The target was a DUF2092 domain-containing protein from Hyphomicrobiales: MLGLLFGAIGLLVAGAPTPAAAQPPAGARADIVDPAAVAAFERMSSYVAGLKTFEIKATYSFDILARNHQTITIDGAGRYLAKRPDRLFADVENDLFGRQYIYDGKTLTVVSKGEKYFAQVAVPATIRETLAEAAAKFAIEIPMADLFDLGTPHSPIHRLQSAFSAGRSEVDGVEADHWAFRTADRDWQVWIRTGDRPVPLKFTLVDRAQPTHPRYSVTLSWIERADIPDSDFTFVPSAEQRRIEIMRIGAAEKGK

The starting binder was a nanobody, numbered here sequentially along its chain: EVQLVESGGGLVQPGGSLTLSCAASGSILLLVVDAWYRQAPGKKRELVAGIDTDGSTRYMDSVKGRFTISRDNAKNSVYLQMNSLRAEDTAVYYCAAGRGGLAILDMDYWGQGTLVTVSS

Modelled complex:
């Protein structure tokens, strides 16, 4: 699974036709889009979209396929700061690497903590536009970017094939309702905090487009912030850090 | 420690073919992306082709249909078969390996490069 955390480059392989699927037997479970699941997701989305500032501490895991075709789970942690519309900070670390992403309203800086290098690109004036352009033009995938699609036309809620309750649950001692969803290539689950602050506490995703069906899981701890100073979104390189250039994806020369 | 060693570069006429090889050694099991980059004089280094451990491949548009990336896990080697070579393919070719993604920052290890010259 390429690019889940570090730049999604979709690899498309033209495959042989799969065998024709057997018709479902009589009595097979039919997919359902339960209105209660949609309503719960939309209530969460409206709440998160309304947050001007927030801090998240996260623990996550994701699957990779090692060279011997063994599936390996990689664990990591992250810290995220956001101030809408134009400030974003992410600091992620896992067993393989560490990376920081710093957006100050004009420039996106990507820092490779273990390599002492950083890259900077000029970006649009909002978080959501910056996340979209970073992915499309530079293969820079900022973790948790999907949070900024909530409450927008880009939300996955508009492409559901299945949605239902998986019951009442608990995440790190906090009561949650557990919801399951399906879109064309992905099965995903959200644990939504009960009560009047319905934030996602846990999210899982299984990517069915890939043969190994790799899993991603994240547990979120939300920290309420009245404000976050702009200095928390400013990058000042150390004497040991060196700037490098980022290649544009599909930087085909213009036809002129 | 990880080492990547390219070979197979050289001088070839337009329309000709070359196979580049990249032999990997060391602690490589978690290097799940292999790629070939190239850099022509005065130009930025650019991705040519990439392959991941599930066999998915990507090519830059100008080499699609002419170049093929492949991997031989038994030899810990990655290959770039280059056919129908053109003068604009002249560059130093680098193999790279990383733990995810195809951006240049995602590559943990690089070879020293092998020169390909396409000239009459």
């Amino acid at each position: 699974m390429l690019g889940l955390l570090f730049g999604a480059i979709g690899l498309l392989v033209a495959g042989a036709p799969t065998p024709a699927a057997a018709q479902p037997p009589a009595g097979a479970r039919a997919d359902i889009v339960d209105p209660a699941a949609v309503a719960a997701f939309e209530r969460m989305s409206s709440y998160v979209a309304g947050l001007k500032t927030f801090e998240i501490k996260a623990t996550y895991s994701f699957d990779i396929l090692a060279r011997n075709h063994q599936t390996i789970t990689i664990d990591g942690a992250g810290r995220y700061l956001a101030k809408r519309p134009d400030r974003l900070f992410a600091d992620v670390e896992n067993d393989l690497f560490g990376r920081q992403y710093i957006y100050d309203g004009k420039t996106l800086t990507v820092v490779s903590k273990g390599e002492k290098y950083f890259a900077q690109v000029a970006v649009p004036a909002t978080i959501r536009e910056t996340l979209a352009e970073a992915a499309a033009k530079f293969a820079i995938e900022i973790p948790m970017a999907d949070l900024f699609d909530l409450g927008t036309p880009h939300s996955p809620i508009h492409r559901l094939q299945s949605a239902f309750s998986a019951g009442r649950s608990e995440v790190d001692g906090v009561e949650a309702d557990h919801w399951a969803f399906r879109t064309a290539d992905r099965d995903w689950q959200v644990w939504i905090r009960t009560g009047d602050r319905p934030v996602p506490l846990k999210f899982t995703l299984v990517d069915r487009a890939q043969p190994t069906h790799p899993r991603y899981s994240v547990t979120l701890s939300w920290i309420e912030r009245a404000d976050i100073p702009d200095s928390d979104f400013t990058f000042v390189p150390s004497a040991e850090q060196r700037r490098i250039e980022i290649m544009r994806i599909g930087a085909a020369e213009k036809g002129k | 420690e990880v080492q990547l060693v390219e070979s197979g570069g050289g001088l070839v006429q337009p329309g000709g073919s070359l196979t580049l090889s990249c032999a990997a050694s060391g602690s490589i099991l978690l290097l799940v992306v292999d790629a070939w980059y190239r850099q022509a004089p005065g130009k930025k280094r650019e991705l040519v082709a990439g392959i991941d451990t599930d066999g998915s491949t990507r090519y830059m548009d100008s080499v699609k249909g002419r170049f093929t990336i492949s991997r031989d896990n038994a030899k810990n080697s990655v290959y770039l078969q280059m056919n129908s070579l053109r003068a604009e393919d002249t560059a130093v070719y680098y193999c790279a390996a990383g733990r995810g993604g195809l951006a240049i920052l995602d590559m943990d290890y690089w070879g020293q490069g092998t020169l390909v010259t396409v000239s009459s």

Nothing was measured in a lab; every structure and outcome came from a computational prediction.

The first candidate put tyrosine in place of Val33, in the binder's CDR1, and was predicted to bind better. Valine had rested against target Leu2, whereas tyrosine lay against target Met1 and hydrogen-bonded to its backbone. The longer reach and the hydroxyl may have helped, though contacts elsewhere changed too. This became the current lead.

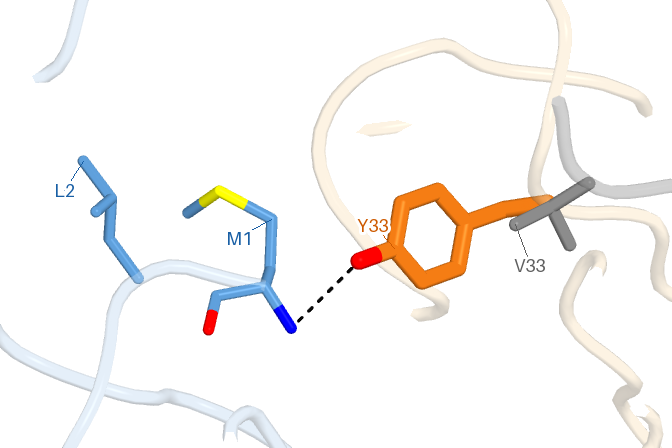
Tyrosine in place of Val33 near target Met1 and Leu2, with the old side chain gray, the new one orange and target residues blue. Only one of the repeated predictions is pictured each time, with dashes for its possible hydrogen bonds; a bond that most other predictions lack is treated as absent in the text.

Aspartate in place of Leu105, in CDR3, was predicted to weaken binding greatly. Leucine had nestled among target Val110, Ser112, Tyr117, Phe118 and Ile244. Aspartate hydrogen-bonded to Ser112 and still touched Tyr117, but let go of the rest. A short, charged side chain probably suited this largely hydrophobic patch poorly.

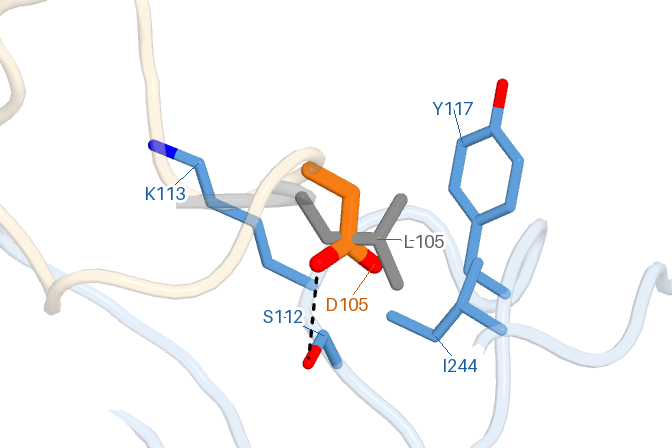
Aspartate in place of Leu105, with the old binder laid onto the new pose, near target Ser112, Lys113, Tyr117 and Ile244.

With lysine in place of Leu29, in CDR1, the next candidate was predicted to bind worse. The main-chain hydrogen bond with target Arg67 survived, as did contact with target Asn68, but the packing against Arg67 was lost. A positive charge may have been unwelcome beside that arginine.

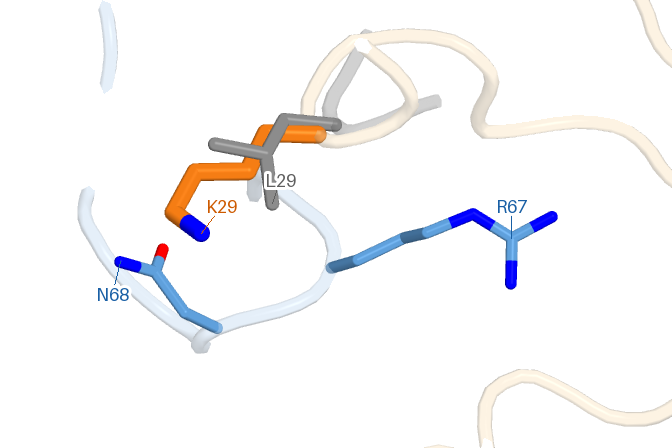
Lysine in place of Leu29, near target Arg67 and Asn68.

Glutamate in place of Asp34, also in CDR1, was predicted to weaken binding. Either acid formed a salt bridge with target Arg67, but with glutamate the binder shifted, and its Ile28 lost its hold on that arginine. The extra methylene apparently preserved the charge pair at the expense of the surrounding fit.

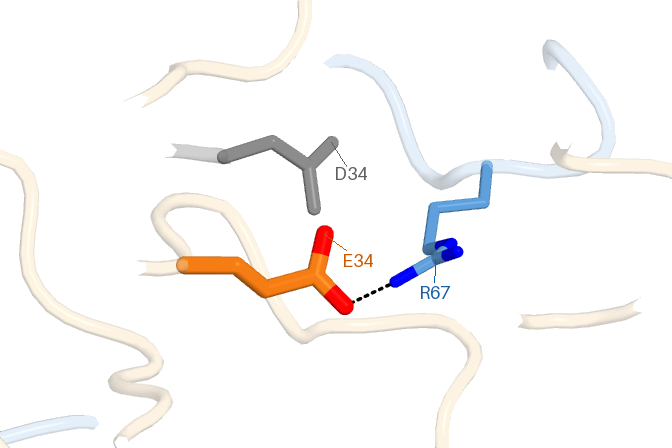
Glutamate in place of Asp34, near target Arg67.

A candidate with glutamate in place of Leu105 was predicted to bind far worse. It could not be placed reliably on the target, so there were no new contacts to read. Both acids had now fared badly here, suggesting that extra length could not make up for putting a charge on a hydrophobic surface.

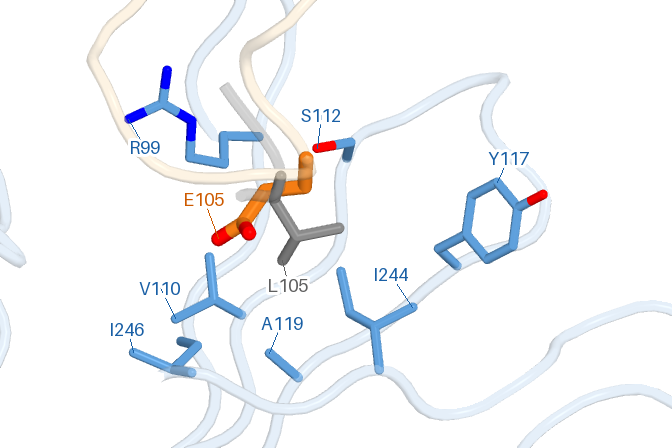
Glutamate in place of Leu105, with target residues including Val110, Tyr117 and Ile244.

In CDR2, asparagine in place of Ser56 was predicted to strengthen binding. Serine had only grazed target Glu253, Lys254 and Gly255, while asparagine settled against target Leu11. Elsewhere, binder Asn73 gained a hydrogen bond to target His69 and binder Thr53 regained contact with target Arg67, although binder Tyr33 lost its hydrogen bond. The benefit may therefore have been spread across the interface. This became the current lead, carrying Tyr33 and Asn56.

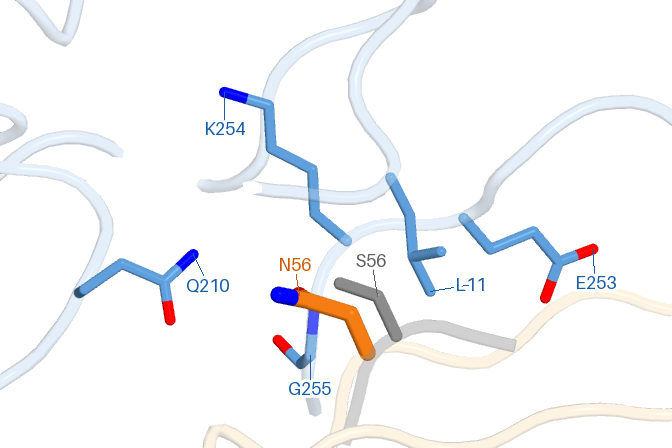
Asparagine in place of Ser56, with target Leu11, Gln210, Glu253, Lys254 and Gly255.

Lysine in place of Leu31, in CDR1, was predicted to weaken binding sharply. Leucine had hydrogen-bonded through its backbone to target Arg67, and the lysine version had no dependable pose. Since lysine could offer the same backbone, repulsion from the arginine was a plausible cause.

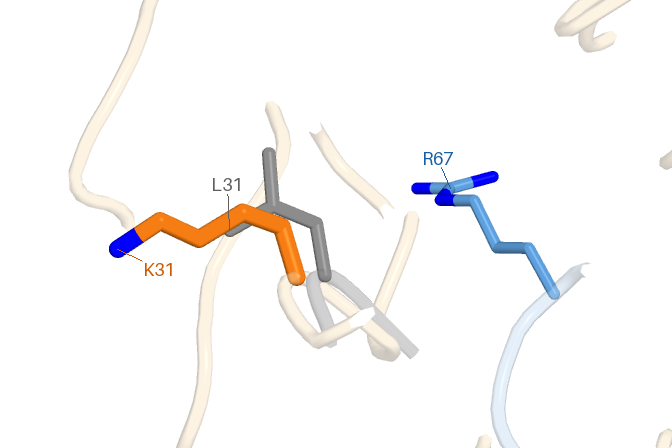
Lysine in place of Leu31, with target Arg67.

The next candidate, with lysine in place of Leu102 in CDR3, was predicted to bind worse. Leucine had leaned on target Leu11, whereas lysine merely brushed target Met1. The cost may have come from bringing a charge into nonpolar surroundings.

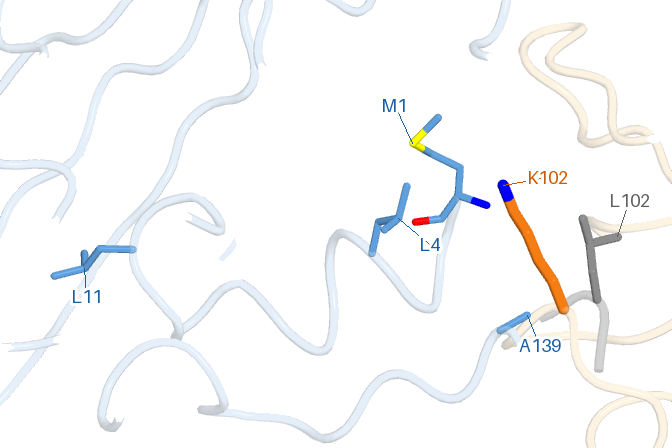
Lysine in place of Leu102, with target Met1, Leu4, Leu11 and Ala139.

Two substitutions then came together, aspartate in place of Gly55 in CDR2 and glutamine in place of Asp106 in CDR3, and the pair was predicted to weaken binding. Position 55 had little contact before or after. Asp106, however, had formed a salt bridge with target Arg99, which neutral glutamine scarcely reached. That loss was the likelier cause, though neither substitution was tried alone.

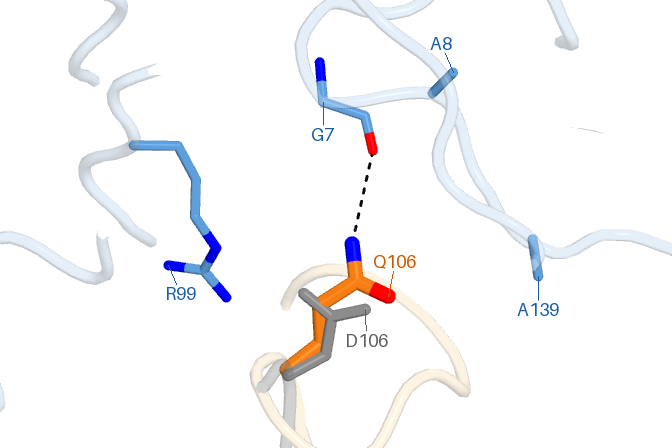
Glutamine in place of Asp106, with target Gly7, Ala8, Arg99 and Ala139.

Another candidate combined glutamine in place of Asp34 with leucine in place of Thr53, in CDR2, and was predicted to bind far worse. In the current lead, Asp34 paired with target Arg67, while Thr53 touched that arginine and target Leu65 and hydrogen-bonded to the Leu65 backbone. The substitutions removed both the charge and the hydroxyl, and no trustworthy pose emerged. This candidate alone could not separate their effects.

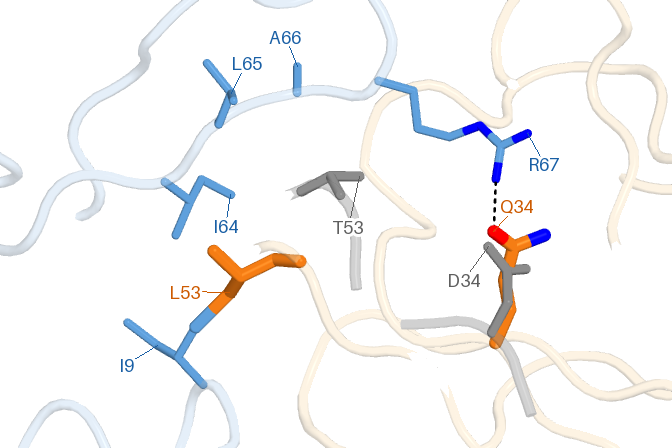
Glutamine in place of Asp34 and leucine in place of Thr53, with target residues including Leu65, Ala66 and Arg67.

Leucine in place of Tyr33 was predicted to weaken binding. By this stage tyrosine had no persistent target contact, and leucine made none either, so local contacts did not explain the result. The binder did shift, and its framework residues Glu46 and Leu47 came away from target Met247 and Ile249.

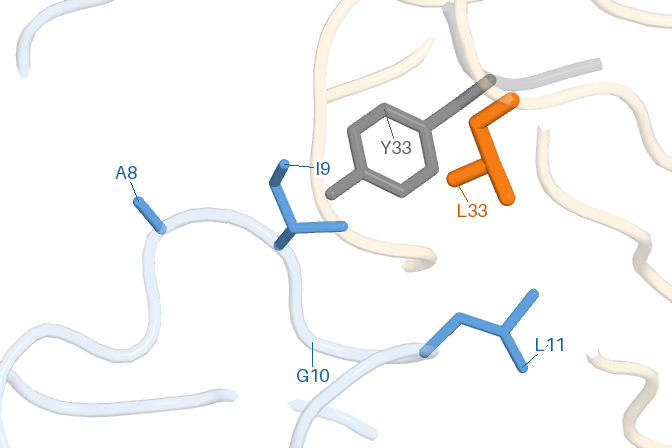
Leucine in place of Tyr33, with target Ala8, Ile9, Gly10 and Leu11.

With aspartate in place of Arg58 in CDR2 and histidine in place of Ile104 in CDR3, the nanobody was predicted to bind worse. Arginine had hydrogen-bonded to the backbones of target Ala135, Ala136 and Gly250. Aspartate, short and unable to donate such bonds, only skimmed target Ile249, and the pose moved. Histidine kept isoleucine's contact with target Ile246, which pointed to position 58 without isolating it.

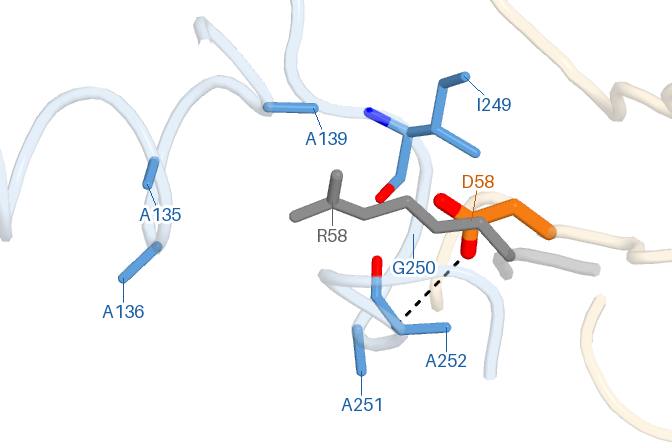
Aspartate in place of Arg58, with target residues including Ala135, Ala136, Ile249 and Gly250.

Tyrosine in place of Leu31 left predicted binding about the same, and the current lead stood. The backbone hydrogen bond to target Arg67 remained. Since a bulky neutral ring was tolerated, the earlier trouble with lysine here probably came from charge rather than size.

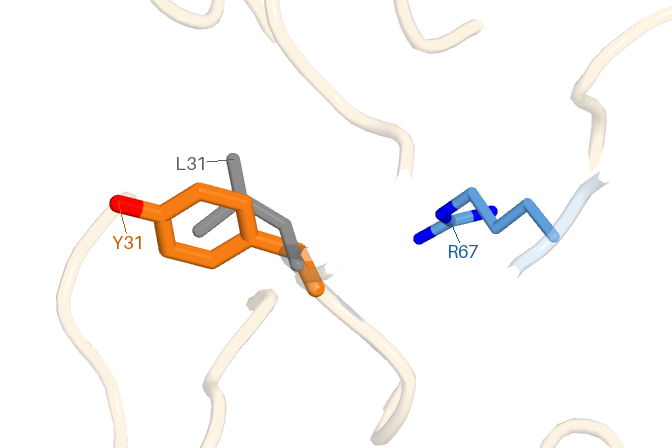
Tyrosine in place of Leu31, near target Arg67.

A candidate with valine in place of Leu102 was predicted to bind about as well as the current lead, and was not carried forward. Valine gave up the contact with target Leu11 and found no lasting replacement. That contact thus seemed dispensable, supporting the idea that lysine's charge had been the problem here.

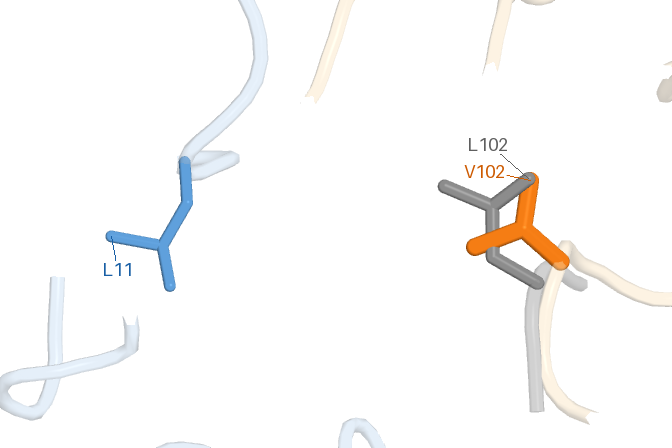
Valine in place of Leu102, with target Leu11.

Tyrosine in place of Thr53 was predicted to weaken binding. The ring reached target Ile64, but threonine's hydrogen bond and its packing against target Leu65 and Arg67 disappeared, as did the bond from binder Asn73 to target His69. Tyrosine's hydroxyl presumably sat too far out to stand in for threonine's.

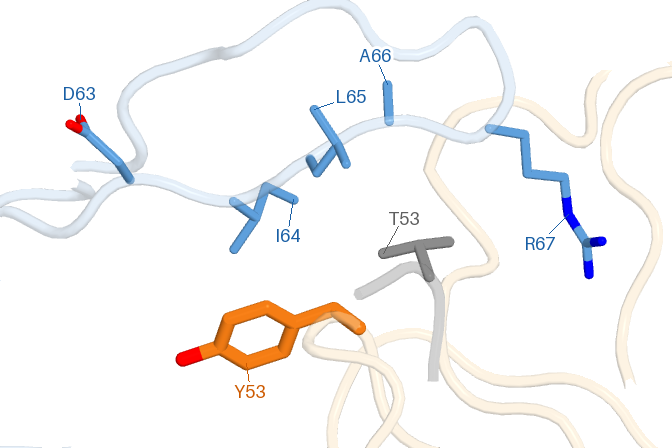
Tyrosine in place of Thr53, with target Asp63 through Arg67.

Leucine in place of Thr53, now on its own, was predicted to weaken binding severely. No reliable pose was found, and leucine had no hydroxyl to offer the backbone of target Leu65. This substitution was enough to account for the earlier paired result, leaving the effect of glutamine at binder position 34 unknown. Why leucine fared worse than the larger tyrosine remained unclear.

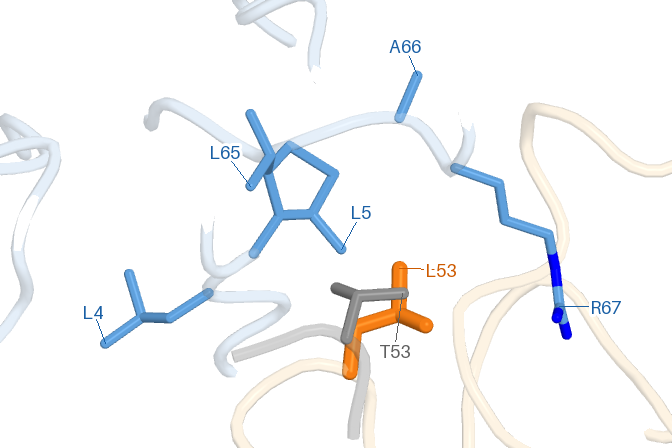
Leucine in place of Thr53, with target Leu4, Leu5, Leu65, Ala66 and Arg67.

Tyrosine in place of Asp54 in CDR2, together with phenylalanine in place of Leu105, was predicted to strengthen binding. Aspartate had touched only target Gln210, while tyrosine also reached target Leu65 and Pro214. Phenylalanine kept leucine's contacts with target Val110 and Ile244, and traded target Tyr117 for Arg99, Ala119 and Ile246. Both rings plausibly covered more nonpolar surface, though neither could be credited alone. This became the current lead.

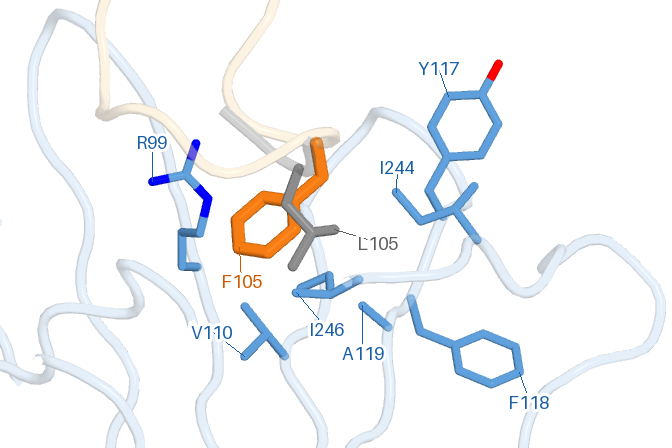
Phenylalanine in place of Leu105, with target residues including Arg99, Val110, Ala119, Ile244 and Ile246.

That candidate was the best overall. It carried Tyr33, Tyr54, Asn56 and Phe105, and was predicted to bind far better than the starting nanobody: EVQLVESGGGLVQPGGSLTLSCAASGSILLLVYDAWYRQAPGKKRELVAGIDTYGNTRYMDSVKGRFTISRDNAKNSVYLQMNSLRAEDTAVYYCAAGRGGLAIFDMDYWGQGTLVTVSS

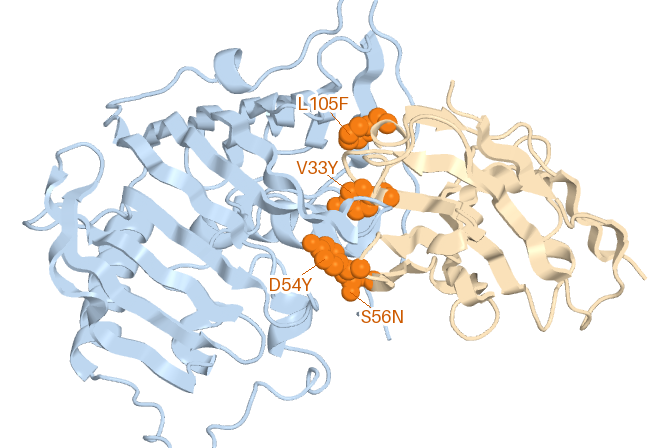
The whole final complex, with the target pale blue, the binder pale orange and the side chains that differ from the start as orange spheres.

So what did this target want? Around target Arg67, the predictions favored backbone hydrogen bonds from binder positions 28, 29 and 31, and a salt bridge from aspartate at 34. In CDR2, they favored a small hydroxyl-bearing threonine at 53 and, less certainly, arginine at 58, both bonding to target backbone. Asparagine was preferred at 56, where it ended up hydrogen-bonded to target Gln210, and tyrosine at 33, for unclear reasons. Binder position 105 called for a large hydrophobic side chain against target Val110 and Ile244, and the best candidate had aromatic rings at both 105 and 54. An acid at binder position 106, facing target Arg99, also appeared worth keeping.

In the binder, the predictions argued against acids at 105, lysine at 29, 31 or 102, a longer acid at 34, and bulky replacements for Thr53.